# Mutating a minibinder against a clostridial MerR-type protein

The target, an HTH MerR-type domain-containing protein from Clostridia: MIGLLPGSTIEVELSRRGIAEDLLAPMFLAGGLVLSQVAEITGLAPHTIQNWVKRGFVSPPRGKRYARDQLSRLLIINALKDSLQIESIIALCAHAGAYMGADGMSDTALYCRFTDALGALGAGIPARGAMRTAVEASLADYAEPYAGAKARLLNVLEIMLLAYSSGVLHQNAQRLLKTLDL

The starting 68-residue minibinder: SEREKLLEKLFKAFEKGKSKEEIEKIIQEFLDENADSGISAEDNKKFALSTAKGLSYVAGRNLEIKVN

In silico complex, binder last:
Amino acid sequence: MIGLLPGSTIEVELSRRGIAEDLLAPMFLAGGLVLSQVAEITGLAPHTIQNWVKRGFVSPPRGKRYARDQLSRLLIINALKDSLQIESIIALCAHAGAYMGADGMSDTALYCRFTDALGALGAGIPARGAMRTAVEASLADYAEPYAGAKARLLNVLEIMLLAYSSGVLHQNAQRLLKTLDL
Amino acid sequence: SEREKLLEKLFKAFEKGKSKEEIEKIIQEFLDENADSGISAEDNKKFALSTAKGLSYVAGRNLEIKVN
């Protein structure tokens, strides 16, 4: 299924496992991205990105360059902000980060698991339990570092799927409403 | 690996501002050279196209790359 990589302007085959990793990794071969590149990828205005840095939602760039985890943070916020307050999104990322540790934790890893789960979920209104099944598939190869780590990530990713899907449905309803010209 | 070699070639091609057609040729040569790698042939195509798309966005070109 062709669709936008969540929080971005980039059309991809969403059902392909690992699509986010394969797309994002080559972007950082020259180091980091400058603000204009981040804006192009996310569709966010440069001043919005800079404001979010100032507000502490994403760490500041180093040498005017954004790292992969910073882009991933922006993508997560942008994907979920229509359904969740940004502070709640930040808290959700922090909650996930507590489980992954320095070696396994990153907003990039969380984002890639989220996009894999979304691709496994597919189009349409999900059947009962379908979101949980998609998240379980996304984490099938996750080796938990301690008891309960996987269960925590399952909950985080299910919330992310719900929030993203709710935002898509909301925007679809608004688009259809506009065609009635009321 | 062959994928790492492709990545380096594509990265340099985008740095030099090579045409869409030149980039497609690089990808097609990679696919042709690796056609007998069994069930991974379609995965190689998907990898090459995803890589080129990512680099295209970074370069500000947003190219629609097409290969056989």

The site combines a largely nonpolar patch of the target (L23, P26, M27, L29, A30 and L33) with T9, I10, E11, R16 and Q37. The binder meets it with L7 and F11 from helix 1 and with residues along helix 3.

All structures and binding effects here are computed rather than measured. Each mutant is built from and compared with the baseline, the best design so far.

## K53Q/Y57H

Would K53Q/Y57H bind more weakly than the starting design, or more strongly? Much more weakly, by prediction. Binder K53 lies against target I10 and L23 and hydrogen-bonds to the E11 backbone, while binder Y57 touches I10 and bonds to the T9 backbone. The shorter replacements may fall short of those partners, but the mutant has no reliable placement to inspect.

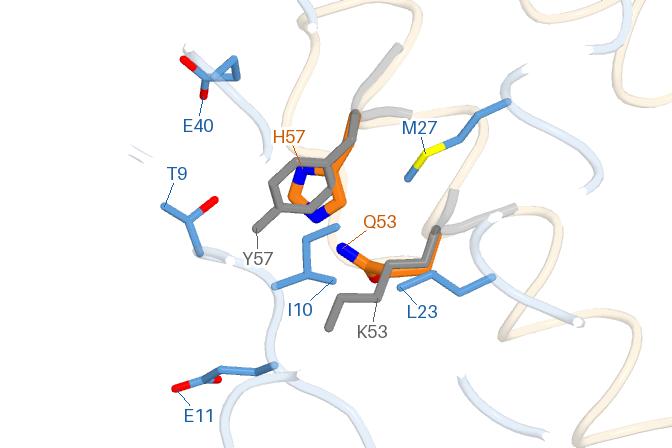
K53Q/Y57H laid onto the earlier pose near target T9, I10, E11 and L23, with old side chains gray, new ones orange and target residues blue. These views use one predicted model apiece and draw its polar contacts as dashes; a bond that most other predictions lack is treated as absent in the text.

## F11L/K53L

What does F11L/K53L do to the strength of the complex? Nothing notable is predicted, so the baseline stays. Binder position 11 loses steady contact with target L29 and A30, and binder L7 leaves target P26. Binder L53 gives up the backbone hydrogen bond but still meets target I10 and L23, suggesting that nonpolar contact can suffice there.

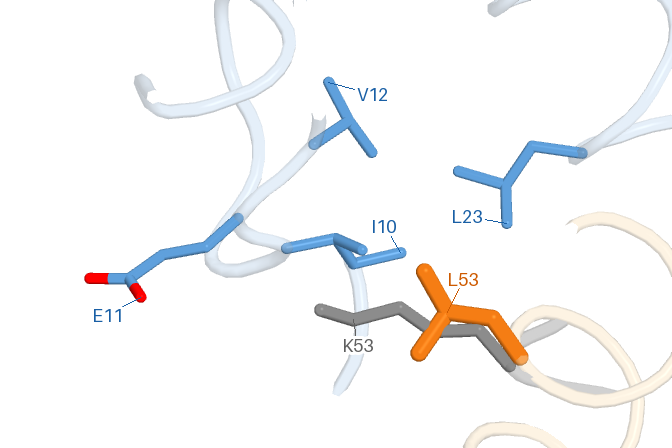
K53L beside target I10, E11 and L23.

## L7Q

Does L7Q favour binding or disfavour it? It strongly favours it in the prediction and becomes the baseline. Binder L7 rests on target P26 and L29, whereas the polar Q7 only grazes A25, P26 and L29. These lighter contacts do not explain the gain.

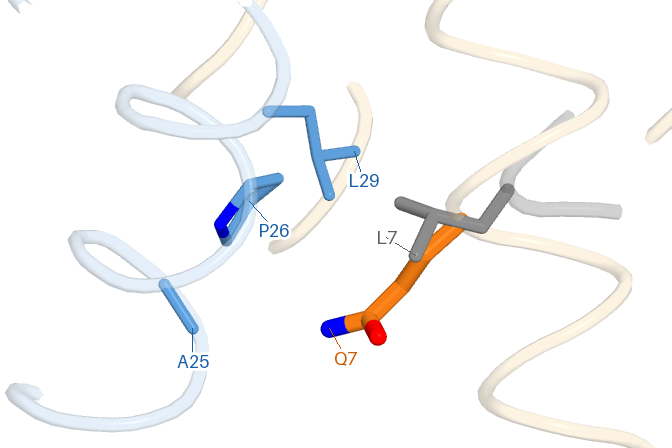
L7Q beside target A25, P26 and L29.

## G54M/L55F

Would G54M/L55F bind more weakly than the L7Q baseline, or more strongly? Much more weakly, the prediction says. In helix 3, binder G54 skims target L23 and M27, and L55 sits against target P26. The mutant finds no dependable fit. Crowding is plausible, though either mutation could be responsible.

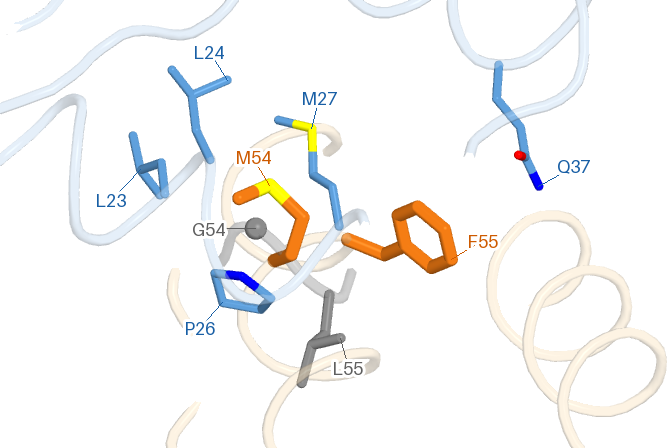
G54M/L55F near target L23, P26 and M27.

## F11D/K53R

What does F11D/K53R do to the complex? It is predicted to weaken it greatly. Binder D11 brings a charge where phenylalanine covered nonpolar target L29 and A30, and binder R53 brings a broader tip to target I10 and L23. Either might fit poorly, and the modelled placement is too uncertain to tell.

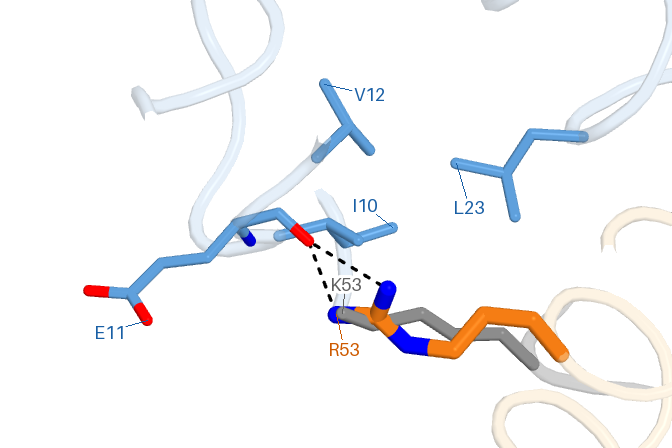
K53R near target I10, E11 and L23.

## F11M/G54H

Does F11M/G54H favour binding or disfavour it? The prediction heavily disfavours it. Binder M11 remains nonpolar, like the phenylalanine facing target L29 and A30, but binder H54 adds a ring where glycine approached target L23 and M27. That bulk is a likely suspect, although neither mutation is isolated and no trustworthy arrangement emerges.

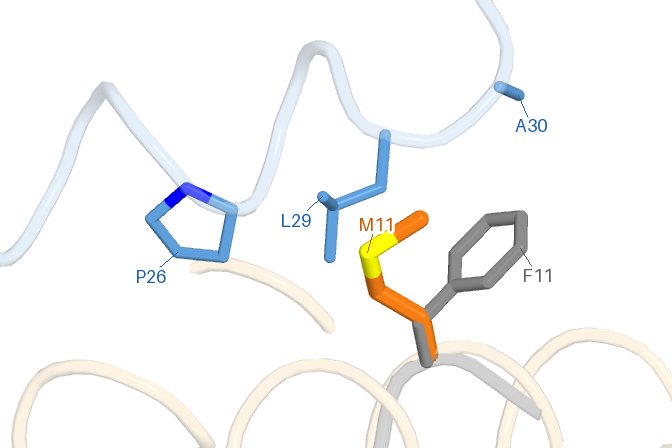
F11M laid onto the earlier pose near target P26, L29 and A30.

## Y57K

Would Y57K bind more weakly or more strongly? Probably neither; predicted binding is roughly equal, and the baseline stays. Binder K57 loses tyrosine's hydrogen bond to target T9, keeps I10 and reaches E40 and I41. Elsewhere, binder Q7 settles against target P26, while binder K53 leaves target L23. The gains and losses seem to balance.

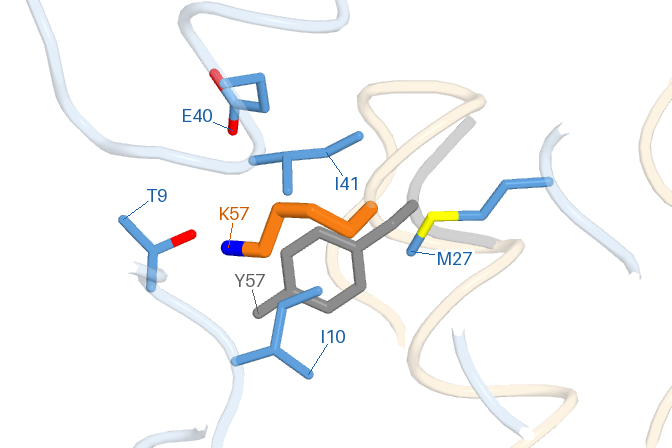
Y57K among target T9, I10, E40 and I41.

## K53R/L55Q

What does K53R/L55Q do to the strength of the complex? It sharply weakens it, as modelled, leaving no credible binding position. Binder Q55 puts a polar amide where leucine met the nonpolar ring of target P26. Arginine again replaces binder K53 beside target I10 and L23, and its share of the loss is unknown.

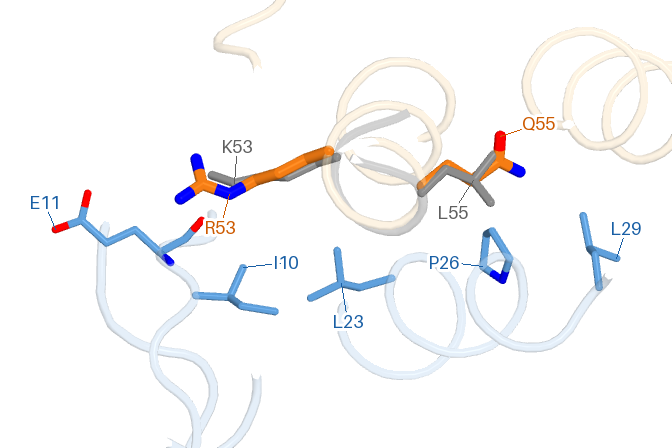
K53R/L55Q near target I10, E11, L23 and P26.

## F11P/G54L

Does F11P/G54L favour binding or disfavour it? It is expected to disfavour it strongly. Proline removes the binder's aromatic contact with target L29 and A30 and may distort helix 1. Binder L54 may crowd target L23 and M27. Without a well-defined complex, both remain guesses.

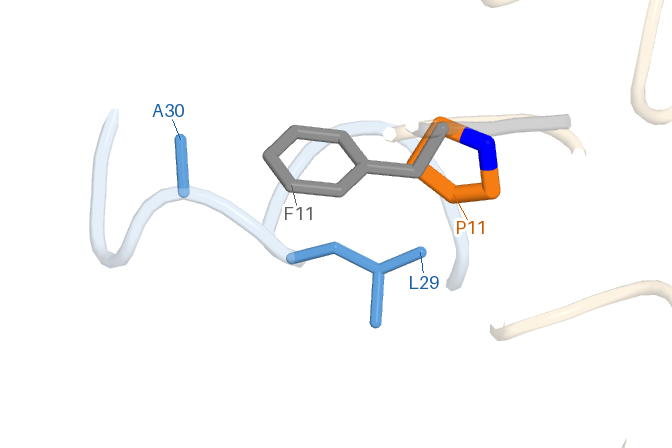
F11P laid onto the earlier pose near target L29 and A30.

## L55A

Would L55A bind more weakly or more strongly? Much more weakly, according to the prediction. Trimming this one binder side chain leaves the placement on the target uncertain. Leucine's contact with target P26 therefore looks important, and alanine is probably too short to replace it.

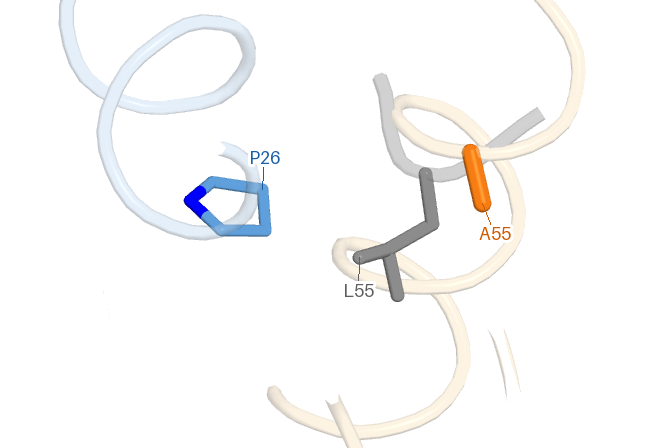
L55A near target P26.

## Q7M/E8L

What does Q7M/E8L do to the complex? Its computed strength hardly changes, and the baseline remains L7Q. Binder M7 presses on target P26 and L29 more than glutamine does. Binder E8 only brushes target L29, and L8 makes no lasting contact. Added nonpolar surface on this part of helix 1 brings no evident benefit.

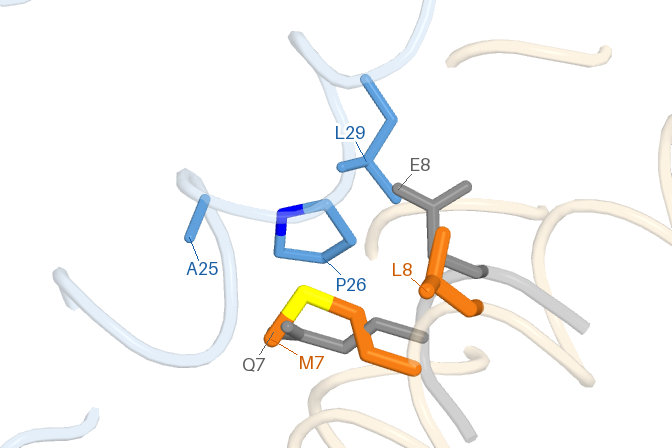
Q7M/E8L beside target A25, P26 and L29.

## K46D/G54A

Does K46D/G54A favour binding or disfavour it? It favours it in the prediction, and both mutations join L7Q in the baseline. Binder K46 lies against target R16, positive beside positive; D46 keeps the contact and adds a salt bridge. Binder A54 nestles against target L23, P26 and M27, apparently filling space that glycine left open. Both changes make chemical sense, but the credit cannot be divided.

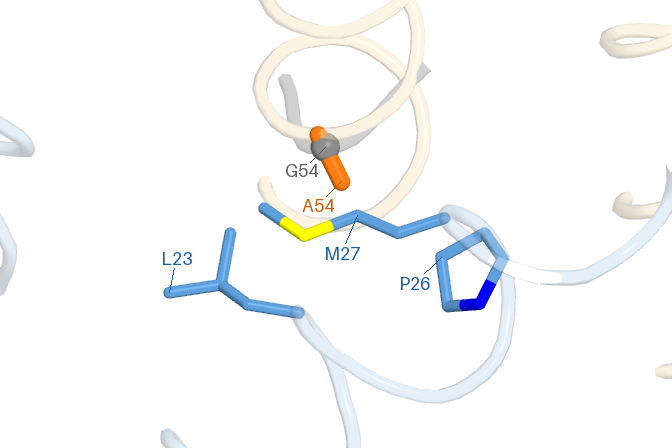
G54A against target L23, P26 and M27.

## D43P

Would D43P bind more weakly than this new baseline, or more strongly? More weakly, most likely, going by the prediction. Binder D43 forms a salt bridge with target R16, while P43 has no stable target contact. Binder D46 loses its bridge too. New hydrogen bonds to R16 from binder S50 and the D46 backbone apparently fail to compensate, even with binder R3 no longer near that like charge.

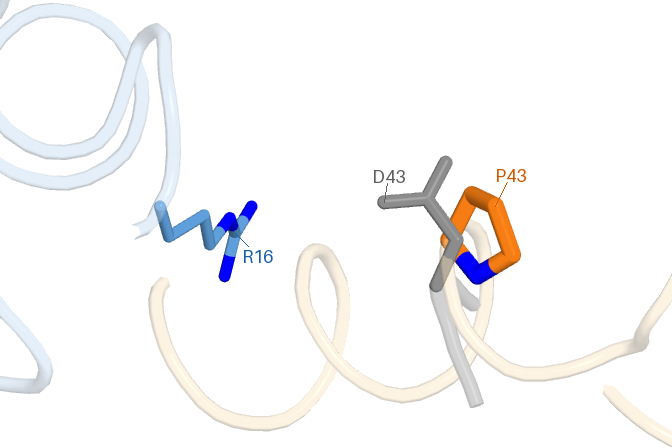
D43P near target R16.

## L55R

What does L55R do to the strength of the complex? It greatly reduces the predicted strength. Binder R55 still touches target P26 and adds hydrogen bonds to the P26 and M27 backbone. However, binder D43 and D46 lose their salt bridges to target R16, and hydrogen bonds form there instead. The long, charged side chain may unsettle how helix 3 sits.

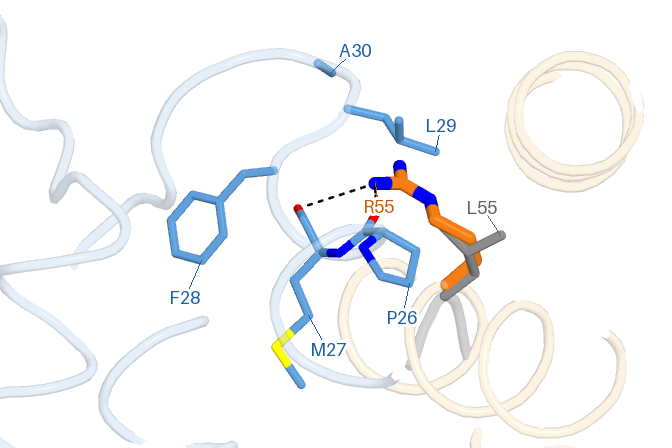
L55R beside target P26, M27 and L29.

## L55M/Y57A

Does L55M/Y57A favour binding or disfavour it? It strongly disfavours it, as computed. Binder M55 makes only glancing contact with target P26 and L29, and binder A57 keeps target I10 but loses the bond to T9. Binder D43 also loses its bridge to target R16, and binder F47 leaves target D22. The loss fits the other results at position 55, though Y57A may contribute.

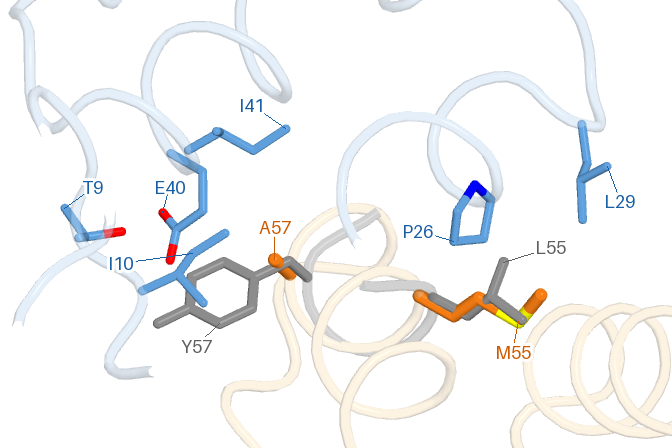
L55M/Y57A near target T9, I10, P26 and L29.

## What the target wants

The best design overall is L7Q/K46D/G54A, with a confidently modelled interface and much stronger predicted binding than the start.

Its sequence: SEREKLQEKLFKAFEKGKSKEEIEKIIQEFLDENADSGISAEDNKDFALSTAKALSYVAGRNLEIKVN

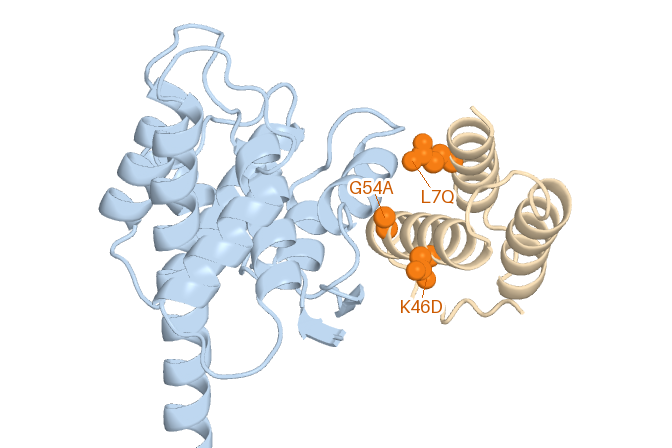
The final complex, with the target pale blue, the binder pale orange and the mutated side chains as orange spheres.

Helix 3 carries most of the interface. The predictions favour leucine at binder position 55, against target P26, and a small residue at 54, preferably alanine. Every mutant that replaces L55 or puts a bulky residue at 54 fares much worse, though most carry a second mutation. They also favour aspartates at binder 43 and 46, facing target R16, and disfavour proline at 43.

Binder positions 53 and 57 appear to need side chains that can lie against target I10. Leucine at 53, paired with F11L, and lysine at 57 are tolerated, while arginine or glutamine at 53 appears only in poorly scoring pairs. Binder F47, T51 and V58, never mutated, complete this face against target D22, P26, M27, L33 and Q37.

On the binder's helix 1, the predictions favour glutamine over leucine at 7, with methionine comparable alongside E8L. Phenylalanine at 11, covering target L29 and A30, is the safest choice, as aspartate, methionine and proline there each occur in pairs predicted to bind far more weakly.